Designing a nanobody against a BrnT family toxin

The target is a BrnT family toxin from Pseudomonadota.

Target sequence, possibly one domain of the protein: MTFDEAITVFYDDHAILIADPDHSFYEERFLLLGRSERSNILVVVHCERDNNLRIISARKATKQETIQYGRQQ

Starting nanobody, numbered sequentially along the chain: QVQLQESGGGLVQAGGSLRLSCAASGTFSFFLSMGWYRQAPGKEREFVAAITYGGSTDYADSVKGRFTISRDNAKNTVYLQMNSLKPEDTAVYYCAVSRLRGLRGGEADYWGQGTQVTVSS

Structure prediction before any mutation:
């Protein structure tokens, strides 16, 4: 999964921002569950660094996460 | 298309307070940074304050301790509480938002039309 595709999830008006419930002592991370421009449902792990967005990782959503995304529509 | 609607500007006596609001409307998604710039007559537009989605704030030195920025992520709305206003705060205040970047660098993806703040002595 390329970060070029992952960044397009941030333009999904229906994306769900999920805070990490086990927040790290060294960096707050967020999960964005949403649809990419290629119509993949992705989970994008990201943080803020120097007041800019930094993508840490991206993966396809699980079946349960895809169901969660669909219920928020 | 994102539209930004500022409100809360006006005329106030020195030492007074105003609260600015800016709501993003239209088709929109995640905005990392929302904030404010201002431009006084004959001067360049200058950074005032910004706040990220996660709540990290940034203030120009000239407004620290007097201005407080906040945001309501559910409404995509940013607020600027301006206390202890001085005549030098007189300017047109512009809402600015960026999807993926901070605002202090002078660039934003969308700008509002501006709201006048006038502080009389």
């Amino acid at each position: 999964m390329t970060f070029d595709e992952a960044i397009t999830v941030f333009y999904d008006d229906h994306a769900i921002l999920i805070a990490d419930p086990d927040h790290s002592f060294y960096e707050e991370r967020f999960l964005l569950l949403g649809r990419s421009e290629r119509s993949n449902i992705l989970v994008v792990v990201h943080c803020e660094r120097d007041n800019n967005l930094r993508i840490i990782s991206a993966r396809k959503a699980t079946k349960q996460e895809t169901i969660q995304y669909g219920r928020q529509q | 298309q994102v539209q930004l609607q500022e409100s809360g500007g006006g005329l106030v006596q020195a030492g007074g307070s105003l609260r600015l609001s800016c709501a993003a409307s239209g088709t929109f998604s995640f905005f990392l940074s929302m904030g404010w710039y201002r431009q006084a007559p004959g001067k360049e537009r200058e950074f005032v304050a910004a706040i990220t989605y996660g709540g990290s704030t940034d203030y120009a030195d000239s407004v620290k301790g007097r201005f407080t920025i906040s945001r309501d992520n559910a409404k995509n709305t940013v607020y600027l509480q301006m206390n202890s206003l001085k005549p030098e705060d007189t300017a047109v205040y512009y809402c600015a938002v960026s999807r993926l970047r901070g605002l202090r660098g002078g660039e934003a993806d969308y700008w509002g039309q501006g709201t006048q703040v006038t502080v009389s002595s």

The structures here are computed rather than measured, so read every effect on binding as a prediction.

1. What does Leu100Phe do in the binder's CDR3, where leucine rests against target Ile7, Phe10 and Leu53 and forms a backbone hydrogen bond with Leu53? The variant underperforms the starting design in silico. It has no reliable placement on the target, so its contacts cannot be read, but a rigid aromatic ring may fit poorly in the space that leucine fills. The starting design remains the parent, the running best from which each variant is made.

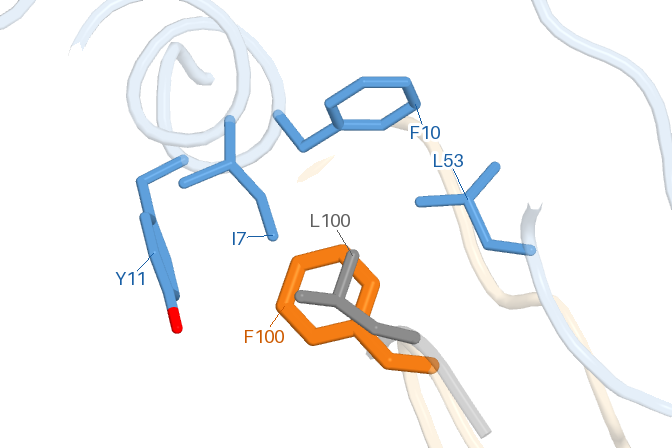
Leu100Phe is shown near target Ile7, Phe10, Tyr11 and Leu53, with the old side chain gray, the new one orange and target residues blue. Dashes in these pictures mark polar contacts in a single prediction; the text goes by what most predictions agree on, which may be fewer bonds.

2. How does Leu100Gly/Gly102Asn fare, changing that same leucine and a glycine whose backbone hydrogen-bonds to target Asn51 and Asn52? In silico, the pair underperforms the parent and is dropped. Again the binding position is uncertain. Losing the leucine's hydrophobic packing could be responsible, as could restricting the backbone at binder position 102, and the two effects cannot be separated.

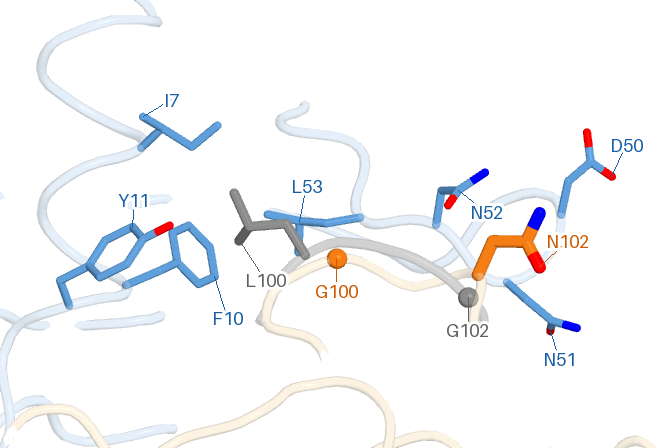
Leu100Gly/Gly102Asn is overlaid on the parent's pose, near target Ile7, Phe10, Asn51, Asn52 and Leu53.

3. What happens with Gly54Thr in CDR2, where the binder's glycine offers only a backbone hydrogen bond to target Glu48? This variant outperforms the parent in silico and takes its place. Threonine keeps the backbone bond, adds a side-chain hydrogen bond to Glu48, and packs against both Glu48 and target Phe30. Binder Ser56 also gains a hydrogen bond to target Asn51. Threonine probably suits this spot because it offers a hydroxyl to the carboxylate and a methyl group to the nonpolar surface beside it.

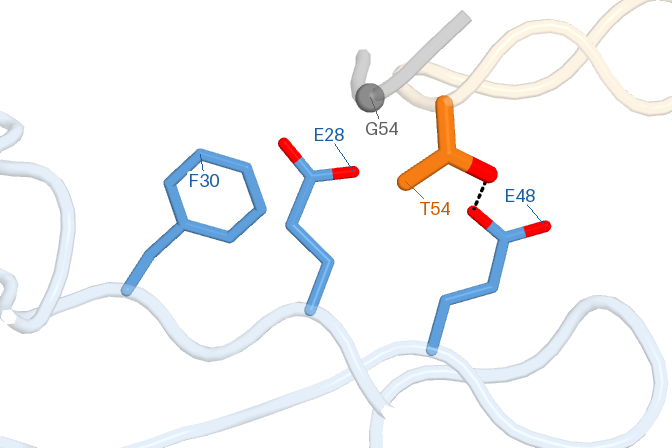
Gly54Thr is shown with target Glu28, Phe30 and Glu48.

4. What follows from Thr52Ser, at a binder threonine that hydrogen-bonds to target Glu48 and lies against Glu48 and Asn51? The variant underperforms in silico, so the parent stays. Serine keeps the hydrogen bond but not the packing. Binder Thr54 also stops packing against Glu48, while binder Ser56 and Gly102 lose their bonds to target Asn51 and Asn52, respectively. In this parent, the threonine's methyl group may help hold the surrounding contacts in place.

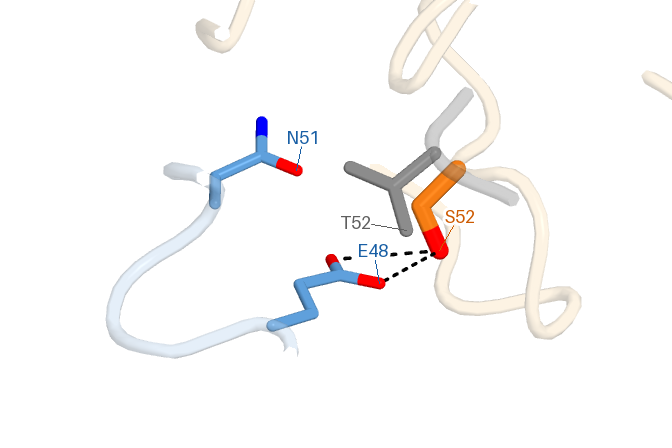
Thr52Ser is shown with target Glu48 and Asn51.

5. What about Thr52Tyr/Arg101Phe, which replaces that threonine along with a CDR3 arginine that only grazes target Asn51 and Asn52? The combination underperforms the parent in silico and is set aside. Tyr52 meets Asn51 but has no bond to target Glu48, and Phe101 hardly engages. Binder Leu32 loses its packing against target Glu48 and Asn52, and binder Ser56 switches its bond from Asn51 to Glu48. New contacts from binder Ser29 to target Asp13 and from binder Phe30 to target Leu32 apparently do not compensate. Crowding at position 52 is plausible, though neither mutation is tested alone.

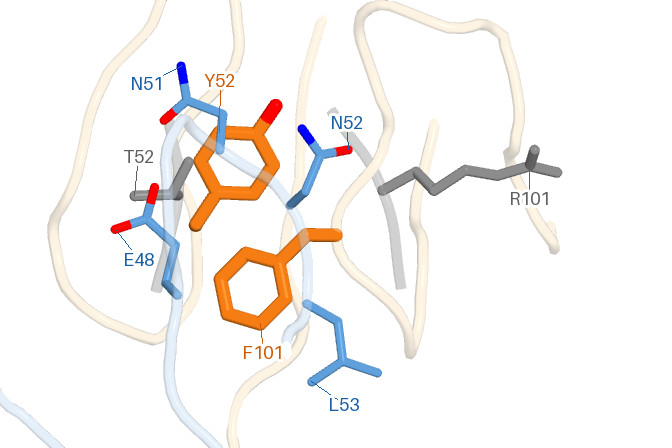
Thr52Tyr/Arg101Phe is shown with target Glu48, Asn51, Asn52 and Leu53.

6. How does the binder respond to Tyr53Phe, which removes the hydroxyl from a CDR2 ring lying against target Leu17 and Phe30? The variant and the parent perform about equally in silico. Phenylalanine keeps both contacts, suggesting that the ring does the work and the hydroxyl adds little. Tyr53 is retained.

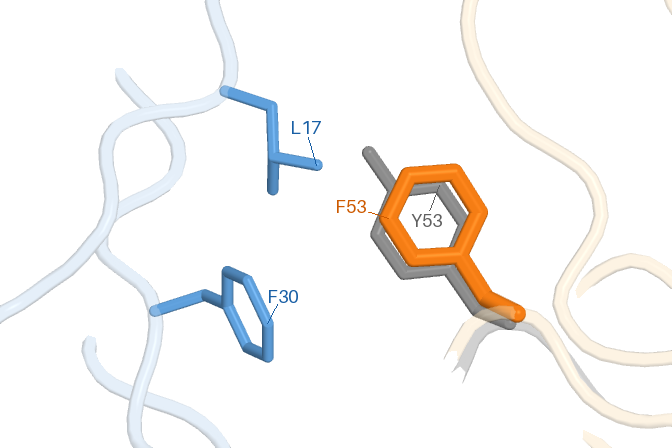
Tyr53Phe is shown with target Leu17 and Phe30.

7. What comes of Thr52Arg/Thr54Gly, replacing two binder threonines that hydrogen-bond to target Glu48 and between them also touch target Phe30 and Asn51? It underperforms the parent by a wide margin in silico and is discarded. No dependable binding arrangement emerges. Glycine gives up the side chain that helped at position 54, and arginine may be too long for position 52 despite the nearby negative charge, but each mutation's share is unknown.

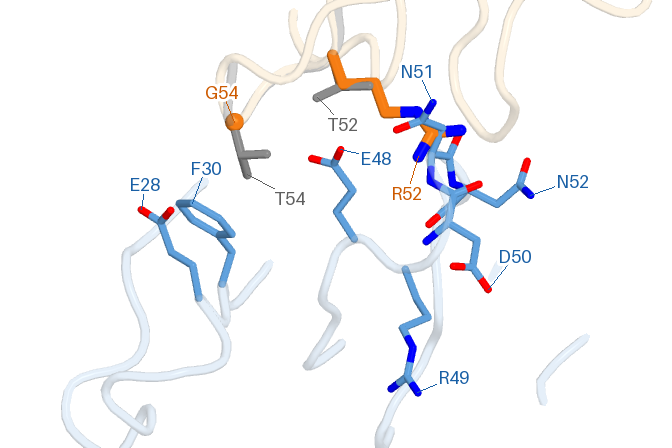
Thr52Arg/Thr54Gly is overlaid on the parent's pose, near target Phe30, Glu48, Asp50 and Asn51.

8. What is the effect of Ser33Ala in CDR1, where the binder's serine just brushes target Asn51? Performance in silico is essentially unchanged. Alanine makes no consistent contact with the target, and in this parent there seems to be little for it to lose. Ser33 stays.

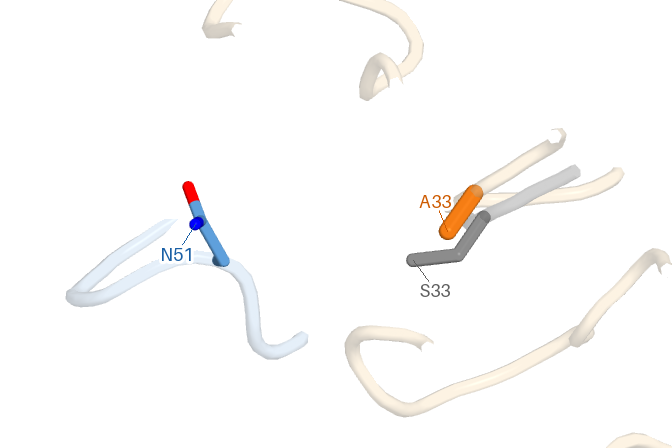
Ser33Ala is shown with target Asn51.

9. Binder Leu32 sits against target Glu48, Asn52 and Leu53, while binder Arg99 lies on target Tyr11, hydrogen-bonds to the Phe10 backbone and forms a salt bridge with Asp13. How does Leu32Thr/Arg99Leu compare? It underperforms in silico, leaving the parent in place. Thr32 packs only against Asn52, and Leu99 keeps only Tyr11. Reduced nonpolar coverage at one position and the loss of arginine's polar interactions at the other could both contribute.

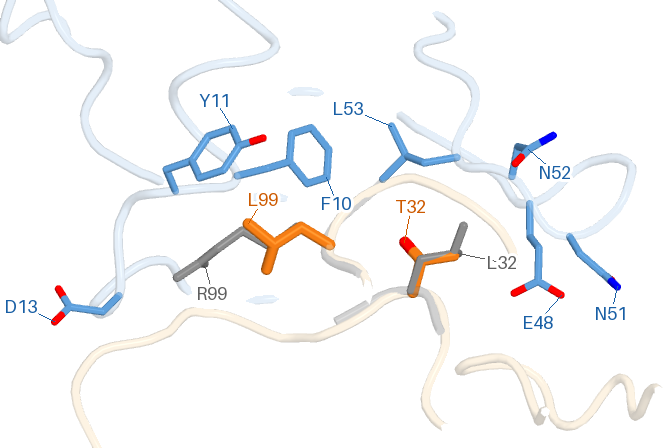
Leu32Thr/Arg99Leu is shown with target Phe10, Tyr11, Asp13, Glu48, Asn52 and Leu53.

10. Where does Leu32Ile/Thr52Gly lead, altering that same CDR1 leucine and the CDR2 threonine that contacts target Glu48 and Asn51? The pair outperforms the parent in silico, and both mutations are carried forward. Ile32 keeps leucine's partners and adds Asn51, Gly52 bonds to Asn51 through its backbone, and binder Ser33 now packs against and hydrogen-bonds to Asn51 too. Binder Phe30 gains contact with target Leu32, although binder Ser56 loses its side-chain bond to Asn51 and binder Leu100 its packing against target Leu53. Together the mutations may let Asn51 settle between CDR1 and CDR2, an arrangement that Thr52Ser did not produce, but neither can be credited alone.

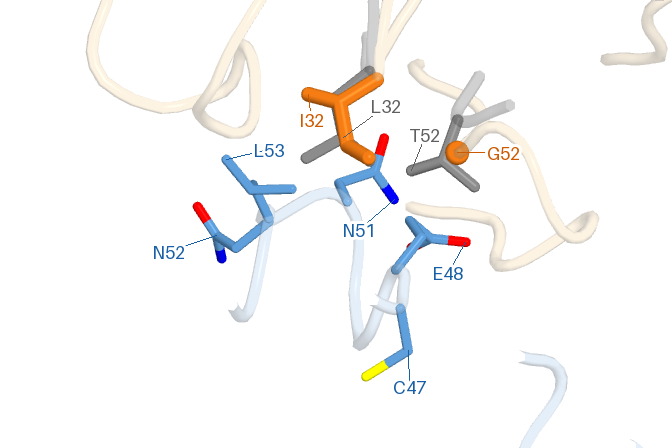
Leu32Ile/Thr52Gly is shown with target Cys47, Glu48, Asn51, Asn52 and Leu53.

11. What does Phe30Tyr do to a CDR1 ring surrounded by target Phe10, Leu17, Leu32 and His46? In silico this variant outperforms the parent, which it now replaces. Tyrosine preserves the packing and adds a hydrogen bond to His46, while binder Thr54 loses its packing against target Glu48. The likely advantage is a hydroxyl that reaches a polar partner in an otherwise hydrophobic patch.

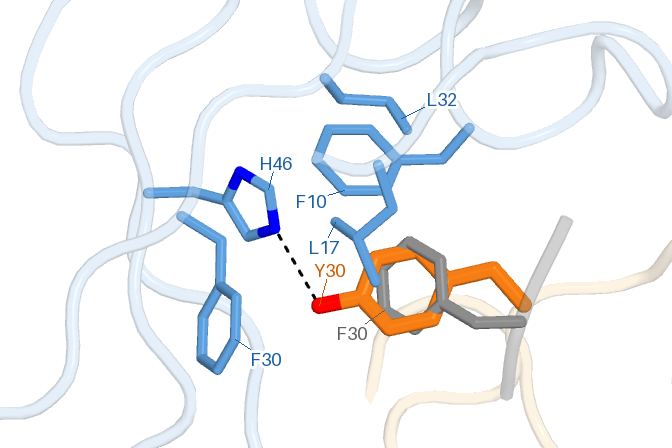
Binder Phe30Tyr is shown with target Phe10, Leu17, Phe30, Leu32 and His46.

12. And what if Tyr30Leu puts an aliphatic side chain in place of that ring and its bond to target His46? The result underperforms in silico, so the parent keeps Tyr30. Leucine reaches only target Leu17, and binder Thr54 trades packing against target Phe30 for packing against Glu48. Hydrophobicity alone seems insufficient here, probably because it takes a broad ring to span the patch.

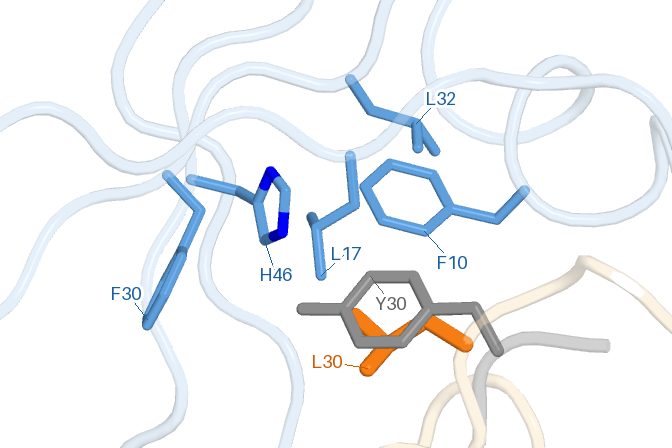
Binder Tyr30Leu is shown with target Phe10, Leu17, Phe30, Leu32 and His46.

13. How does Thr57Trp fare at a CDR2 position with only a glancing contact to target Asn51? It underperforms the parent in silico and is not kept. Tryptophan engages Asn51 just as faintly. Elsewhere, binder Phe28 gains contact with target Ala15, and binder Tyr30 loses contact with target Leu32. The local contacts do not explain the result, though the CDR1 changes hint at an indirect effect.

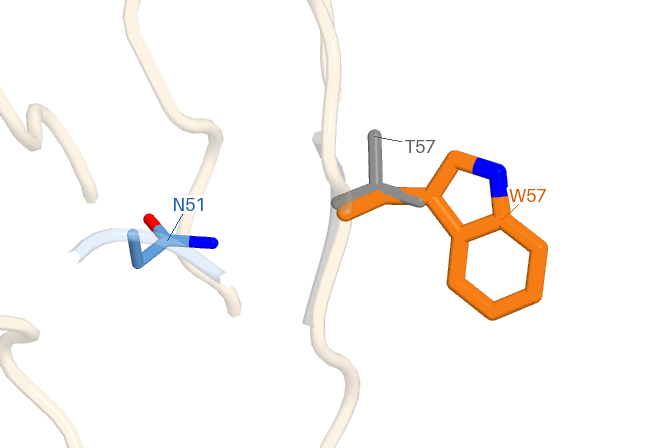
Thr57Trp is shown with target Asn51.

14. What happens when Thr27Ile replaces a CDR1 threonine that touches and hydrogen-bonds to target Asp13? The variant roughly matches the parent in silico. Isoleucine loses the bond and merely skims target Asp13 and His14. That bond may be worth little because water can satisfy the same groups. The parent retains Thr27.

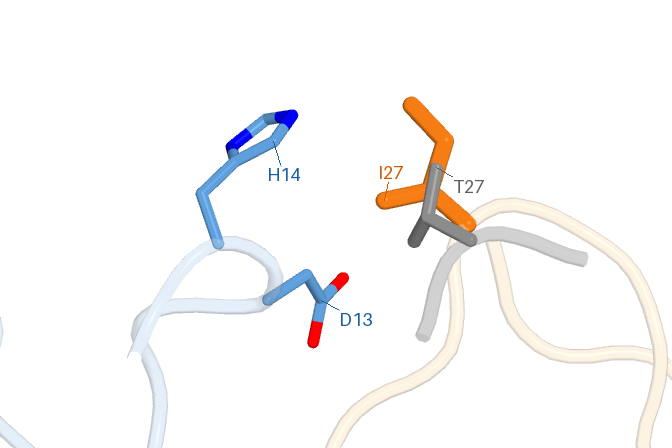
Thr27Ile is shown with target Asp13 and His14.

15. Binder Phe28 lightly touches target Asp13 and Ala15, while binder Ser56 hydrogen-bonds to target Glu48, rests on Asp50 and makes a backbone bond to Asn51. What does Phe28His/Ser56Arg bring? In silico it badly underperforms the parent and is dropped. His28 gains a backbone bond with Asp13, but Arg56 scarcely reaches serine's partners. Binder Ile32 also loses its packing against target Asn51 and Asn52, and binder Ser33 loses its bond to Asn51. Arginine may disrupt this compact polar network, although the histidine could share the blame.

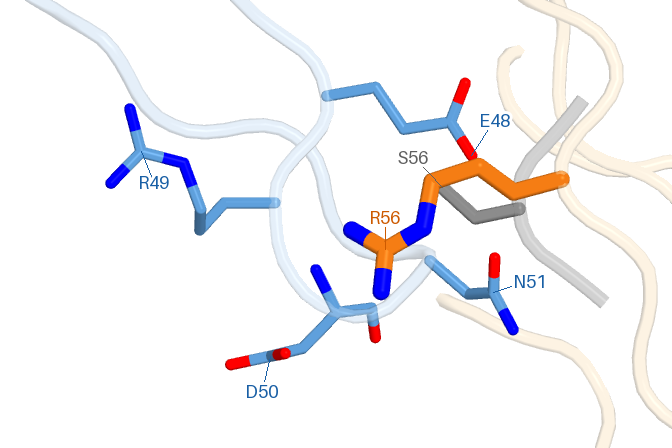
Ser56Arg is shown with target Glu48, Arg49, Asp50 and Asn51.

16. What is the result of Leu100Gln, given that the binder's leucine now lies against target Ile7, Phe10 and Tyr11 and still pairs its backbone with Leu53? The variant underperforms heavily in silico, and the parent stands. Glutamine finds no lasting contact and the binder shifts on the target. Binder Tyr30 parts from target Leu32, and binder Ile32 from target Asn51 and Asn52. A polar amide probably suits this hydrophobic site poorly. Taken with Leu100Phe, this suggests an anchor for which both shape and nonpolar character matter.

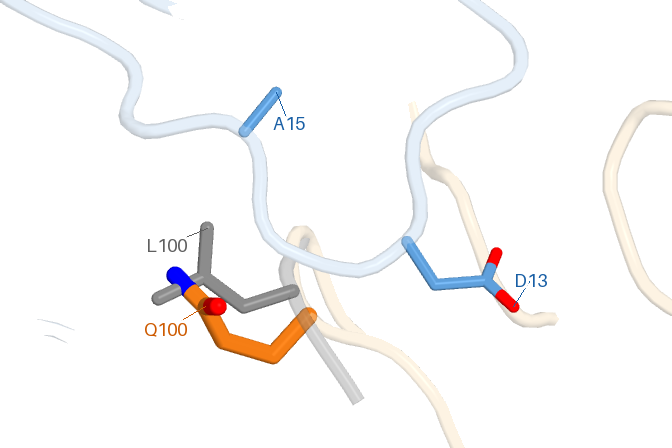
Leu100Gln is shown with the parent overlaid on the new pose, alongside target Asp13 and Ala15.

17. How does Tyr30Glu play out where the binder's tyrosine covers target Phe10, Leu17, Leu32 and His46 and hydrogen-bonds to the histidine? By a large margin, it underperforms the parent in silico, so Tyr30 remains. Glutamate still touches Leu17 and His46 and even keeps the hydrogen bond, but it loses Phe10 and Leu32. Binder Phe28 picks up target Ala15. The bond apparently cannot make up for the missing ring, and placing a charge among nonpolar residues is likely costly.

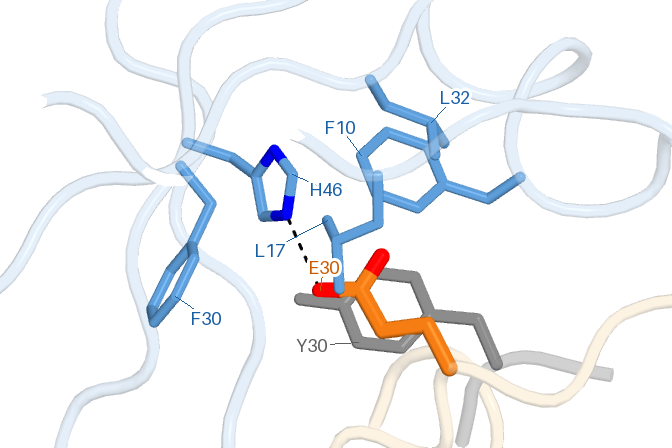
Binder Tyr30Glu is shown with target Phe10, Leu17, Phe30, Leu32 and His46.

18. What does Asp109Phe do at a CDR3 position that only just reaches target Tyr11? The variant underperforms the parent in silico and is set aside. Phenylalanine does pack against Tyr11, so the contacts leave the outcome unexplained. The aspartate might support the loop's shape, and an added contact need not improve predicted binding.

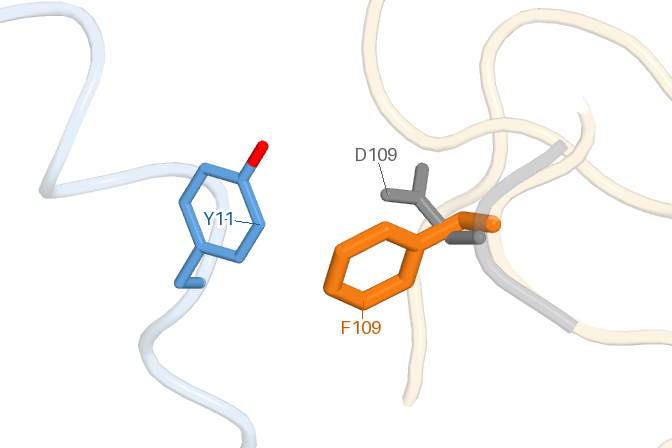
Asp109Phe is shown with target Tyr11.

19. What about Phe28Ile, where the binder's CDR1 ring makes only faint contact with target Asp13 and Ala15? In silico the variant underperforms, and the parent keeps Phe28. Isoleucine just grazes Asp13, while binder Ile32 loses its packing against target Asn51. The ring may help shape CDR1 even though it hardly meets the target itself.

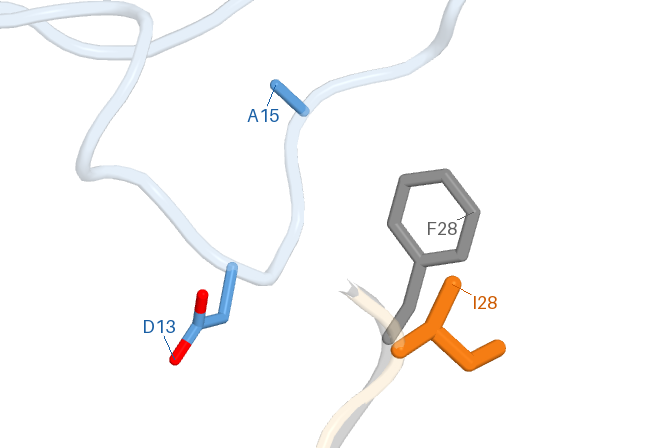
Phe28Ile is shown with target Asp13 and Ala15.

The best design is variant 11, which carries Phe30Tyr/Leu32Ile/Thr52Gly/Gly54Thr. It far outperforms the starting nanobody in silico, and its interface is predicted with confidence.

Final sequence: QVQLQESGGGLVQAGGSLRLSCAASGTFSYFISMGWYRQAPGKEREFVAAIGYTGSTDYADSVKGRFTISRDNAKNTVYLQMNSLKPEDTAVYYCAVSRLRGLRGGEADYWGQGTQVTVSS

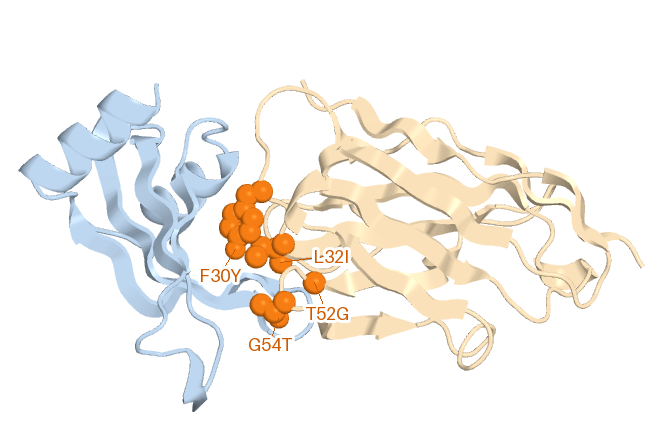
The whole final complex is shown with the target pale blue, the binder pale orange and the side chains that differ from the start as orange spheres.

The predictions favor a binder that covers two hydrophobic patches with well-matched side chains. Target Ile7, Phe10 and Tyr11 take a leucine at binder position 100. Target Phe10, Leu17, Leu32 and His46 take an aromatic ring at binder position 30, preferably tyrosine for its bond to the histidine. Nearby, either tyrosine or phenylalanine at binder position 53 serves against target Leu17 and Phe30.

Along target Glu48 to Leu53, the models favor compact residues and close hydrogen bonding. The binder supplies Thr54 and Ser56 for Glu48, the pairing of Ile32 and Gly52 with Ser33 around Asn51, and backbone bonds from Leu100 and Gly102. Binder Arg99 adds a salt bridge to target Asp13, though its worth is not tested alone, and binder Phe28 is best retained despite its faint contact.

The predictions argue against glutamine or phenylalanine at binder position 100, against losing the ring or adding a negative charge at 30, and against large aromatics at the peripheral positions 57 and 109. Bulky residues at 52 and 56 also look unfavorable, although that evidence comes only from paired mutations.